# Mutating a nanobody against a Bacteroidota Dabb family protein

The target, a Dabb family protein or one domain of it: MPSEQLPATKKSTDMKEPFVHAVYFWLKEPENLEARKKFEASIKAFIQQSAYVRSSHIGTPAPTSRPVIDSSYSYSLVVTFDSKEDQDKYQEEPVHLKFIEECKELWEKVVVYDSIVLGNEK

The starting nanobody: QVQLQESGGGLVQAGGSLRLSCKASGIAVRESLMTWYRQAPGKERELVALILYTGATYTVDSVKGRFTISRDNVQNTVYLEMNNLKPEDTAVYYCNAFSFEGIKSYWGQGTQVTVSS

Structure prediction before any mutation:
């Protein structure tokens, strides 16, 4: 009986997009409900309207605790792109400018980690 | 020390033009979000135009086609070209620089624009 070939290339844990843009936001007043409402509405609208974002996750610190976990931020944004060029275009989008303008006075600190998939040269 | 110095305001007749300048020191305009705001007497401060570190610009609808924001990275200066001015453009115009490195806004002292009919 000829056997069905198993899918040799399917690995369910791999992220498809090679470029990850991870951003962590600290608000000046993290318990201010109006500030949080404004930030959440603005970032959601921005990400929903972007032409270049492939995948997104907008979150708050998960309820985990270990010494290595930094849960001091207010919000996280993780978005993926097909390339660095698309990330550059994302930065120029009118919706991105609007998000910055609306939220910049709410921020105390912002940290960005841009990464590219291991083994993706050039 | 970050400093922003606005200039170029004044009195102009309706239909006229002005060019505002914002000279920055202690912060690089090419690495910042640079914004013009204005505030008329008795009103809240409002966005007019902005330019991001990428060179991308945005101008509010009420002045679109009449006002243009630009920058000179060598002179570390941002401009607001204002054409076809109207009495409702009368306000104090403020330059703001937002530093992504320090996550902080800096404000100039403002320059008065008065448009007479």
């Amino acid at each position: 009986m000829p056997s069905e070939q198993l899918p040799a290339t399917k690995k369910s844990t791999d992220m498809k997009e090679p470029f990850v843009h991870a951003v962590y936001f600290w608000l000046k007043e993290p318990e201010n409900l109006e500030a949080r409402k404004k930030f959440e509405a603005s970032i959601k609208a921005f990400i929903q309207q972007s032409a270049y974002v492939r995948s997104s996750h907008i979150g708050t610190p998960a309820p985990t605790s270990r010494p290595v976990i930094d849960s001091s931020y207010s919000y996280s944004l993780v978005v993926t792109f097909d390339s660095k060029e698309d990330q550059d275009k994302y930065q120029e989008e009118p919706v991105h400018l609007k998000f910055i303008e609306e939220c910049k006075e709410l921020w105390e600190k912002v940290v960005v980690y841009d990464s590219i998939v291991l083994g993706n040269e050039k | 020390q970050v400093q922003l110095q606005e200039s170029g305001g004044g009195l102009v007749q309706a239909g006229g033009s002005l060019r505002l300048s914002c000279k920055a020191s202690g912060i690089a305009v090419r690495e910042s979000l640079m914004t013009w705001y204005r505030q008329a007497p008795g009103k809240e401060r409002e966005l007019v135009a902005l330019i991001l570190y990428t060179g991308a610009t945005y101008t509010v609808d009420s002045v679109k086609g009449r006002f243009t924001i630009s920058r000179d990275n060598v002179q570390n200066t941002v401009y607001l070209e204002m054409n076809n001015l109207k009495p409702e453009d009368t306000a104090v115009y403020y330059c703001n620089a937002f530093s992504f490195e320090g996550i902080k806004s800096y404000w100039g002292q403002g320059t008065q624009v008065t448009v007479s009919s």

The site runs along the target's helical surface from Gln91 to Glu105, through Trp107 in a loop, and onto a strand at Glu108, Lys109 and Val110. The nanobody's CDR2 lies near Gln91, Glu92 and Leu97, its framework meets Glu101 and Lys104, and CDR3 extends from Ile100 to the strand.

Numbering is sequential along each chain, not by an antibody scheme. All structures and outcomes here are computed predictions, untested by experiment. Each mutant is made from and compared with the running best, initially the starting nanobody.

## T54Y

Thr54 in CDR2 rests against the target's Glu92. What does a tyrosine do there?

The mutant is predicted to bind much more weakly and is set aside. Tyr54 lies against Gln91 and Glu92 and hydrogen-bonds to their backbone, so the contacts alone do not explain the loss.

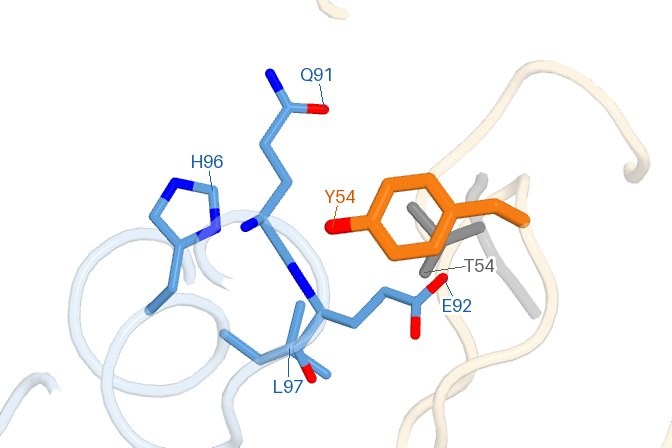
T54Y beside target Gln91 and Glu92, with the old side chain gray, the new one orange and target residues blue. In every panel, a dashed line is a polar contact in that particular model; only those that persist from model to model count as bonds in the text.

## L52F/Y53D/A56L

In CDR2, Leu52 touches the target's Leu97, Tyr53 hydrogen-bonds to Gln91, and Ala56 meets Glu92. What if all three change?

This is a far poorer predicted binder, with no reliable placement on the target. Added bulk or a new negative charge near Glu92 could be responsible, but the mutations cannot be separated.

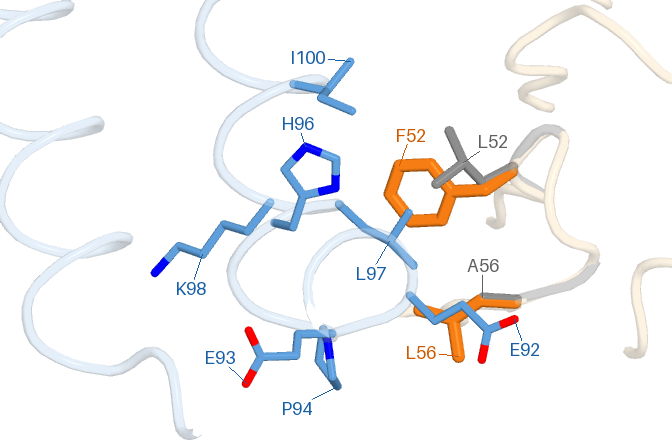
L52F and A56L, laid onto the earlier pose, near target Glu92 and Leu97.

## S105G

The binder's Ser105 hydrogen-bonds to the target's Glu105. How does glycine compare?

It is predicted to impair binding severely, leaving the pose uncertain. Glycine has no hydroxyl to offer the carboxylate and may also loosen CDR3.

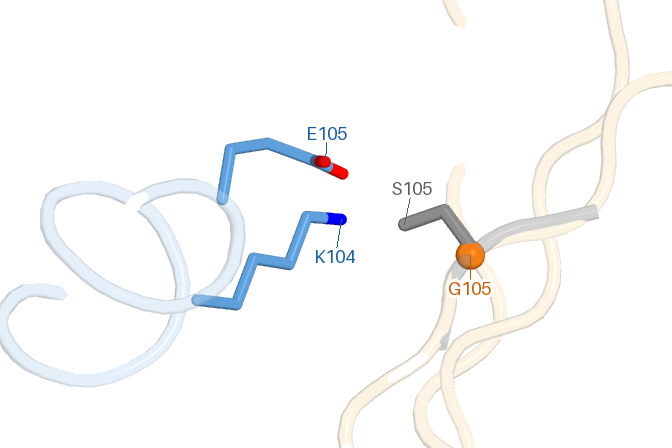
S105G, laid onto the earlier pose, near target Lys104 and Glu105.

## L50K/Y53T/I103L

The binder's Leu50 contacts target Leu97, Tyr53 bonds to Gln91, and Ile103 covers Trp107 through Val110. How do lysine, threonine and leucine fare in their places?

The mutant is predicted to bind more weakly, and its pose shifts. Lys50 only grazes Leu97, Thr53 hydrogen-bonds to Glu92, and Leu103 touches Val110 while its backbone bonds to Trp107. Binder residues 52, 98 and 100 gain contacts as 54 and 56 lose Glu92. Reduced nonpolar packing at 50 and 103 may outweigh the gains.

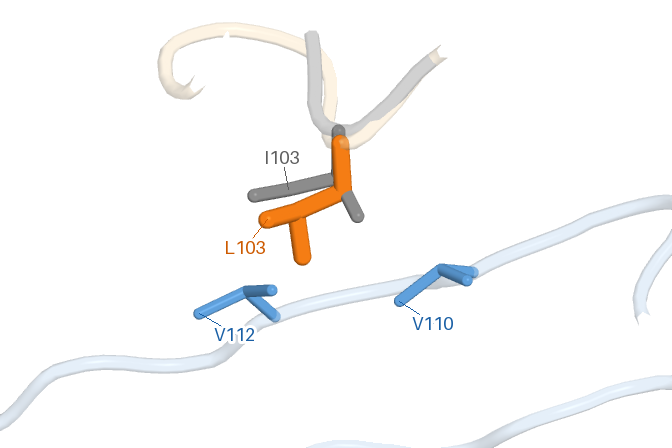
I103L near target Val110 and Val112, with the old binder laid onto the new pose.

## L52V/F100Q/I103T

The binder's Leu52, Phe100 and Ile103 lie on target Leu97, Ile100 and the Trp107 to Val110 stretch, respectively. What comes of smaller or more polar replacements?

Predicted binding is far weaker, and no dependable pose emerges. Together, the mutations probably remove too much hydrophobic surface.

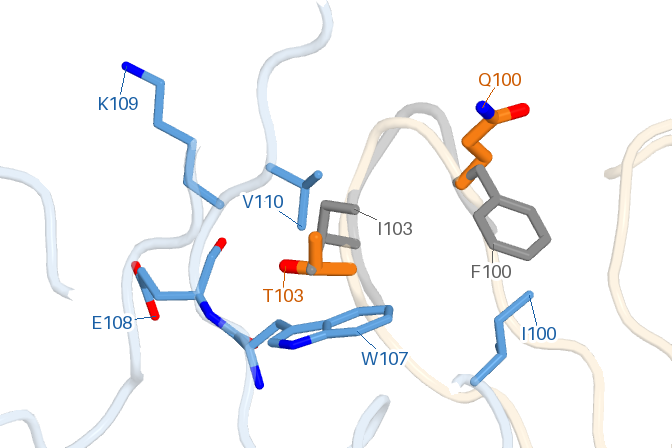
I103T and F100Q, laid onto the earlier pose, near target Ile100, Trp107 and Val110.

## L33F

Leu33 in CDR1 just brushes the target's Ile100 and Lys104. What happens with phenylalanine?

The mutant is predicted to bind more tightly and becomes the running best. Phe33 sits against Leu97, Ile100, Glu101 and Lys104. In this setting, its flat ring seems to fill space among the nonpolar side chains and the carbon stems of the charged ones.

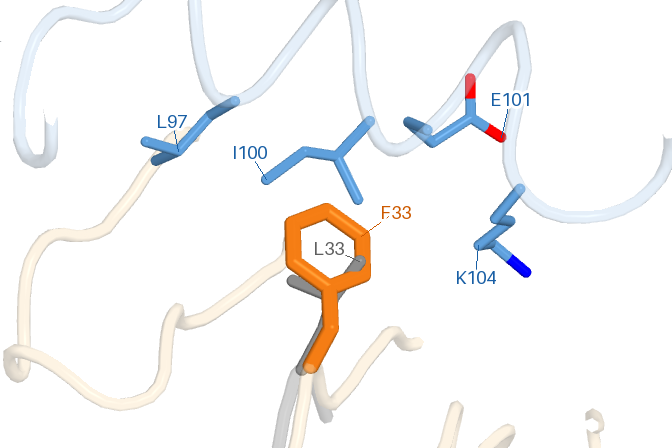
L33F among target Leu97, Ile100, Glu101 and Lys104.

## T54Y with Phe33

The binder's Thr54 still touches target Glu92. What does tyrosine do now that Phe33 is present?

Again it is predicted to impair binding greatly. Tyr54 contacts Gln91 and Glu92, this time without hydrogen bonds, and the cause of the loss remains unclear.

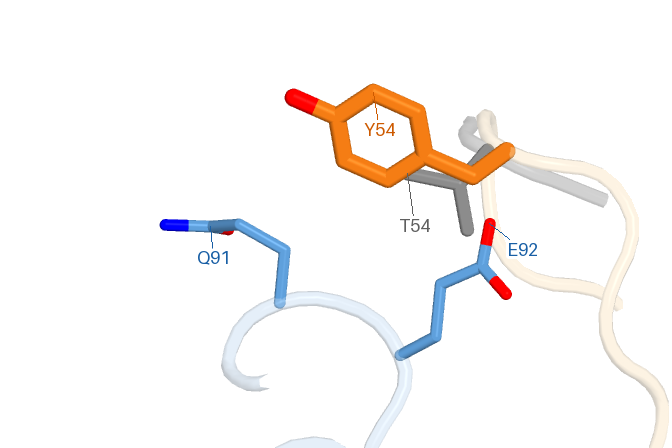
T54Y next to target Gln91 and Glu92.

## L52N

The binder's Leu52 leans on target Leu97. How does polar asparagine compare?

It gives a better predicted binder, which takes over as the running best. Asn52 keeps the Leu97 contact and adds no other, so the gain has no evident explanation at the interface.

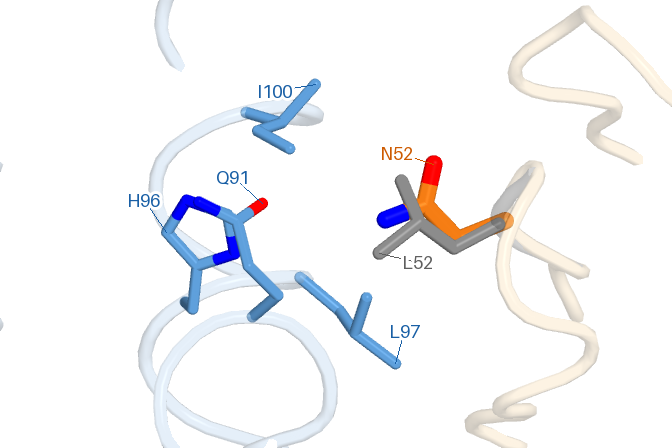
L52N near target Gln91, His96 and Leu97.

## F100W

Phe100 in CDR3 rests on the target's Ile100. What does a larger ring change?

Predicted binding stays about the same, and Phe100 is kept. Trp100 reaches the target's Trp107 as well as Ile100, but the binder's Tyr53 loses its hydrogen bond to Gln91. The two effects may cancel.

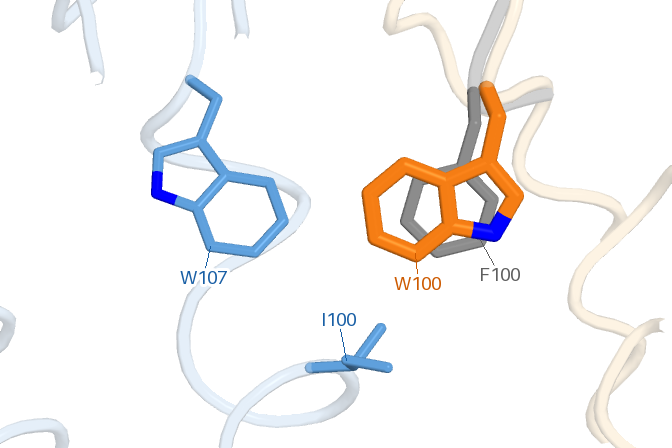
F100W beside target Ile100 and Trp107.

## A28L

Ala28 in CDR1 has no lasting contact with the target. What is the effect of leucine?

The mutant is an essentially equal predicted binder and is not carried forward. Leu28 also makes no persistent contact, which probably explains the indifference.

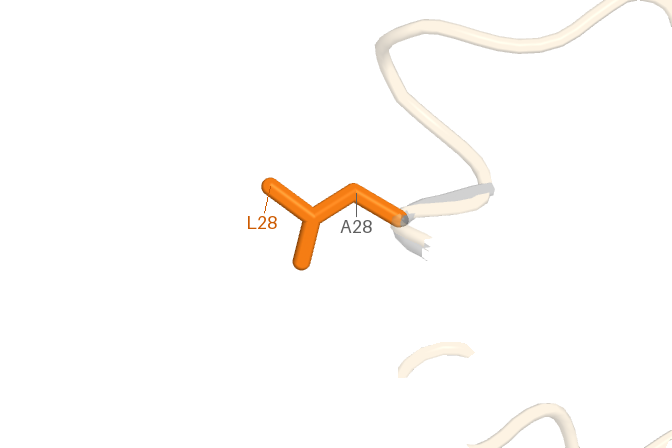
A28L, with no target residue close enough to be drawn.

## A56H

In the running best, Ala56 touches target Glu92 and Leu97. How does histidine fare?

The mutation is predicted to impair binding. His56 hydrogen-bonds to Glu92 but gives up Leu97, and framework Tyr37 loses its bond to the target's Lys104. The larger side chain may disturb how the nanobody sits.

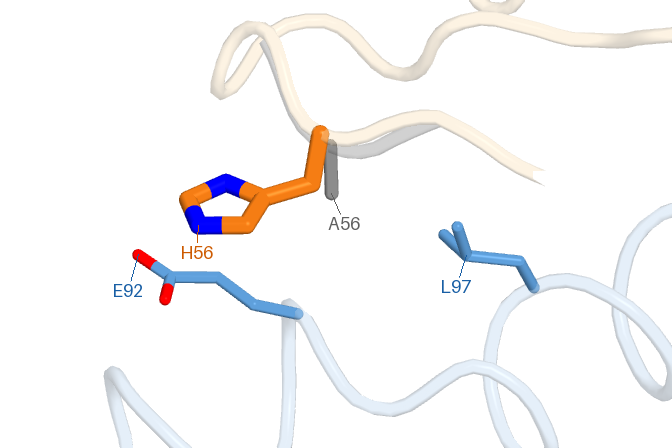
A56H near target Glu92 and Leu97.

## F33I

The binder's Phe33 spans target Leu97, Ile100, Glu101 and Lys104. What if it becomes isoleucine?

The mutant is predicted to bind far more weakly. Ile33 retains only Ile100, and although the binder's Phe100 gains Trp107, its Leu50 loses Glu101. A side chain that branches next to the backbone seems the wrong shape for this patch.

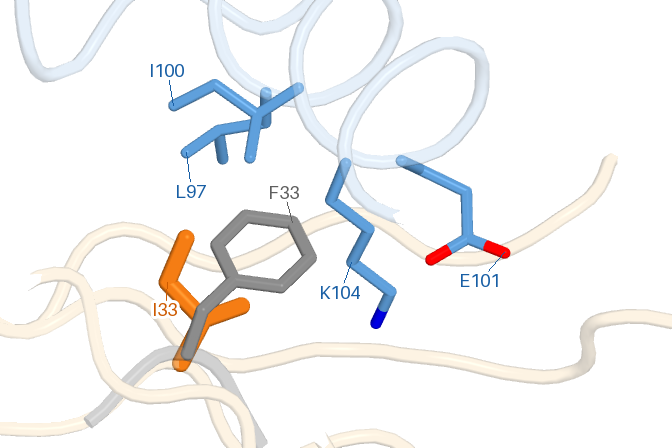
F33I facing target Leu97, Ile100, Glu101 and Lys104.

## I103E

Ile103 in CDR3 lies across target Trp107, Glu108, Lys109 and Val110. What does glutamate do here?

It makes a much poorer predicted binder. Glu103 stays against Glu108 and Lys109 but loses Trp107 and Val110. Despite the nearby lysine, this spot appears to need a hydrophobic partner, and Glu108 may repel the new charge.

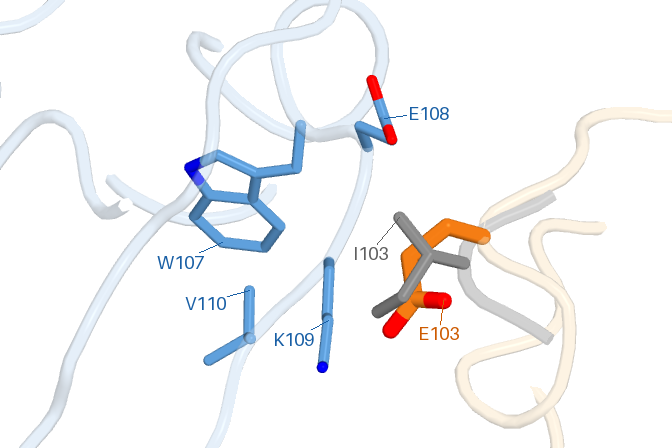
I103E alongside target Trp107, Glu108, Lys109 and Val110.

## R30S/T54Y/Y58D

The binder's Arg30 has no stable target contact, Thr54 meets Glu92, and Tyr58 skims Leu97. What happens when they change together?

The mutant is predicted to bind more tightly, and all three mutations enter the running best. Tyr54 hydrogen-bonds to the target's Asp88 and nestles against Asp88, Gln91 and Glu92, while the binder's Asn52 gains a bond to the Gln91 backbone. Ser30 makes no lasting contact, and Asp58 only brushes Pro94 and Leu97.

T54Y alone was unfavorable in earlier backgrounds, so Asn52, Ser30 or Asp58 may help the ring settle differently. No single mutation can be credited.

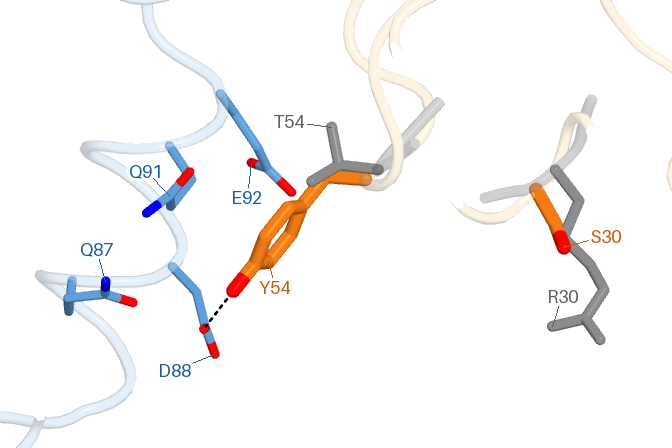
T54Y and R30S, shown with target Gln87, Asp88, Gln91 and Glu92.

## Y54G

The binder's Tyr54 now bonds to target Asp88 and lies along Gln91 and Glu92. What follows from replacing it with glycine?

Predicted binding becomes much weaker. Gly54 scarcely reaches Glu92, and the other contacts are gone. This suggests the tyrosine matters in this background, though glycine's flexibility could add to the loss.

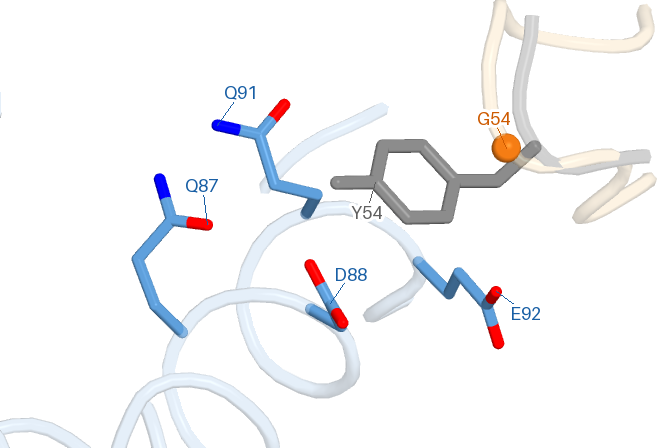
Y54G near target Asp88, Gln91 and Glu92.

## F33L

The binder's Phe33 still covers target Leu97, Ile100, Glu101 and Lys104. How does the original leucine compare now?

The mutant is predicted to bind about as tightly, and Phe33 stays. Leu33 now sits against Ile100 and Glu101, although the binder's Ala56 loses Leu97. Leucine seems better seated than at the start, so the ring's advantage apparently depends on the surrounding sequence.

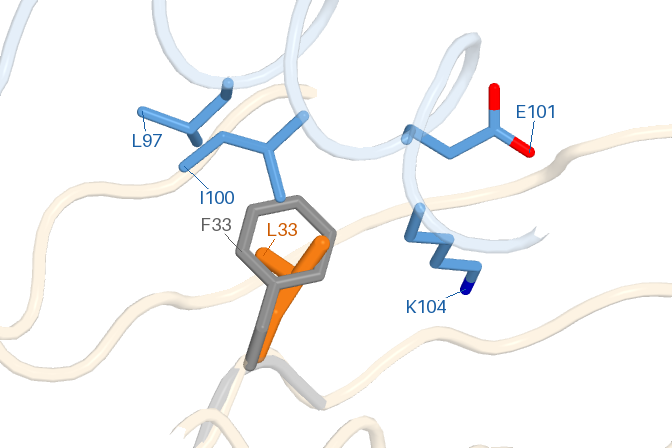
F33L among target Leu97, Ile100, Glu101 and Lys104.

## F33K

The target residues around the binder's Phe33 include Glu101, along with Leu97, Ile100 and Lys104. What does lysine do among them?

It is predicted to impair binding sharply, and the complex cannot be modelled with confidence. Any attraction to Glu101 is probably outweighed by placing a charge against nonpolar residues and near Lys104.

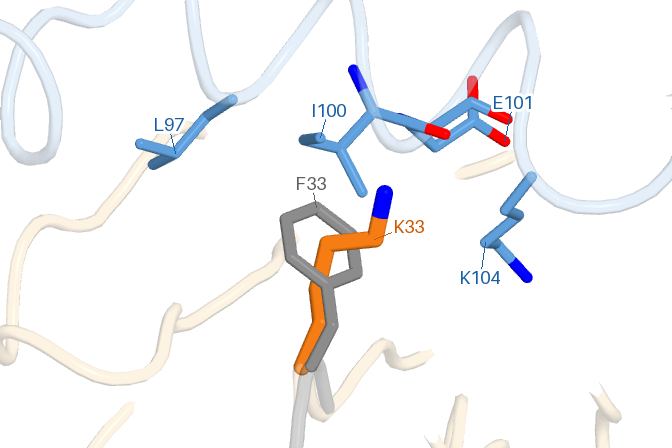
F33K, laid onto the earlier pose, near target Leu97, Ile100, Glu101 and Lys104.

## Y54A/A56I/D58N

In CDR2, Tyr54 engages target Asp88, Gln91 and Glu92, Ala56 touches Glu92 and Leu97, and Asp58 grazes Pro94 and Leu97. How does this set of replacements fare?

The result is a far poorer predicted binder with no trustworthy pose. Losing the tyrosine and enlarging position 56 both echo earlier losses, but each mutation's share is unknown.

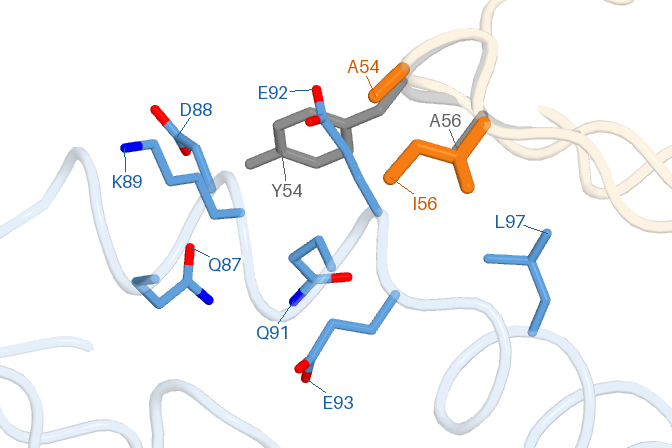
Y54A and A56I, laid onto the earlier pose, near target Asp88, Gln91, Glu92 and Leu97.

## F33W

What if the binder's Phe33, lying on target Leu97, Ile100, Glu101 and Lys104, becomes tryptophan?

The mutant is predicted to bind much more weakly. Trp33 contacts Leu97, Ile100 and Lys104 and hydrogen-bonds to Glu101, and the binder's Phe100 gains Trp107. However, Tyr37 no longer packs against Glu101, Asn96 loses its bond to Lys104, and Phe98 leaves Trp107. The larger ring probably crowds these binder neighbors away from their partners.

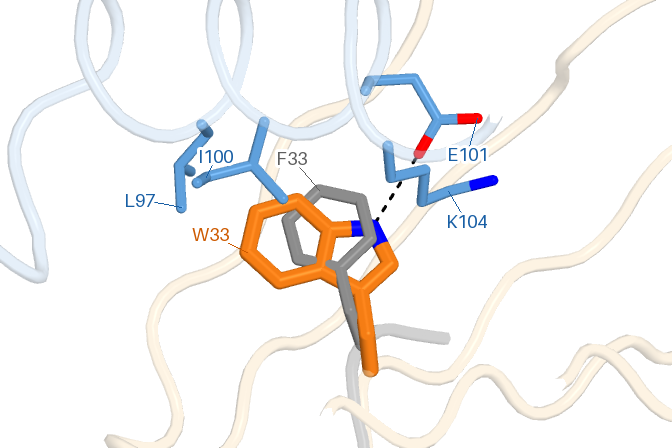
F33W against target Leu97, Ile100, Glu101 and Lys104.

## The final design

The overall best carries R30S/L33F/L52N/T54Y/Y58D. It is predicted to bind much more tightly than the starting nanobody, with a confidently modelled interface.

Its sequence: QVQLQESGGGLVQAGGSLRLSCKASGIAVSESFMTWYRQAPGKERELVALINYYGATDTVDSVKGRFTISRDNVQNTVYLEMNNLKPEDTAVYYCNAFSFEGIKSYWGQGTQVTVSS

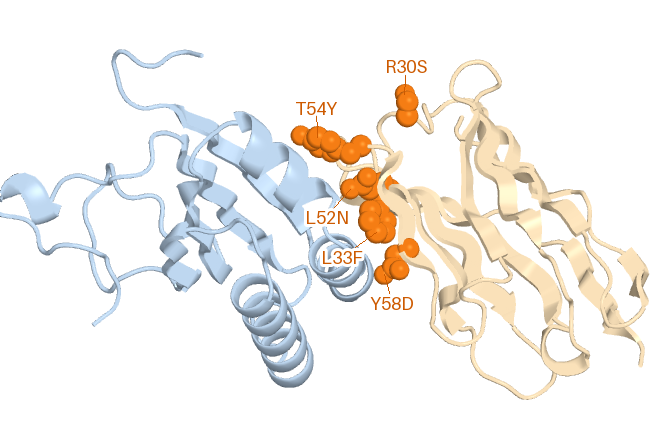
The whole final complex, with the target pale blue, the binder pale orange and side chains that differ from the start as orange spheres.

## What does this target want from a binder?

At the center, the predictions favor a hydrophobic side chain of moderate size at binder position 33, facing target Leu97, Ile100, Glu101 and Lys104. Phenylalanine serves, as does leucine in the final background. In CDR3, they favor nonpolar Ile103 against Trp107 and Val110, Ser105 bonding to Glu105, and either phenylalanine or tryptophan at 100, over the target's Ile100.

In CDR2, they favor Asn52 and a small Ala56 beside target Leu97. Tyr54 reaching Asp88 is favored in the company of Asn52, Ser30 and Asp58.

The modelled interface also rests on residues never varied alone. Tyr37 and Asn96 hydrogen-bond to target Lys104, Tyr37 also to Glu101, and Tyr53 to Gln91, while Leu47, Leu50 and Phe98 supply packing.

The predictions argue against isoleucine, lysine or tryptophan at 33, glutamate at 103, glycine at 54 or 105, and bulk at 56. They also warn against judging a mutation by its own new contacts, since a hydrogen bond gained at one position can come with losses elsewhere.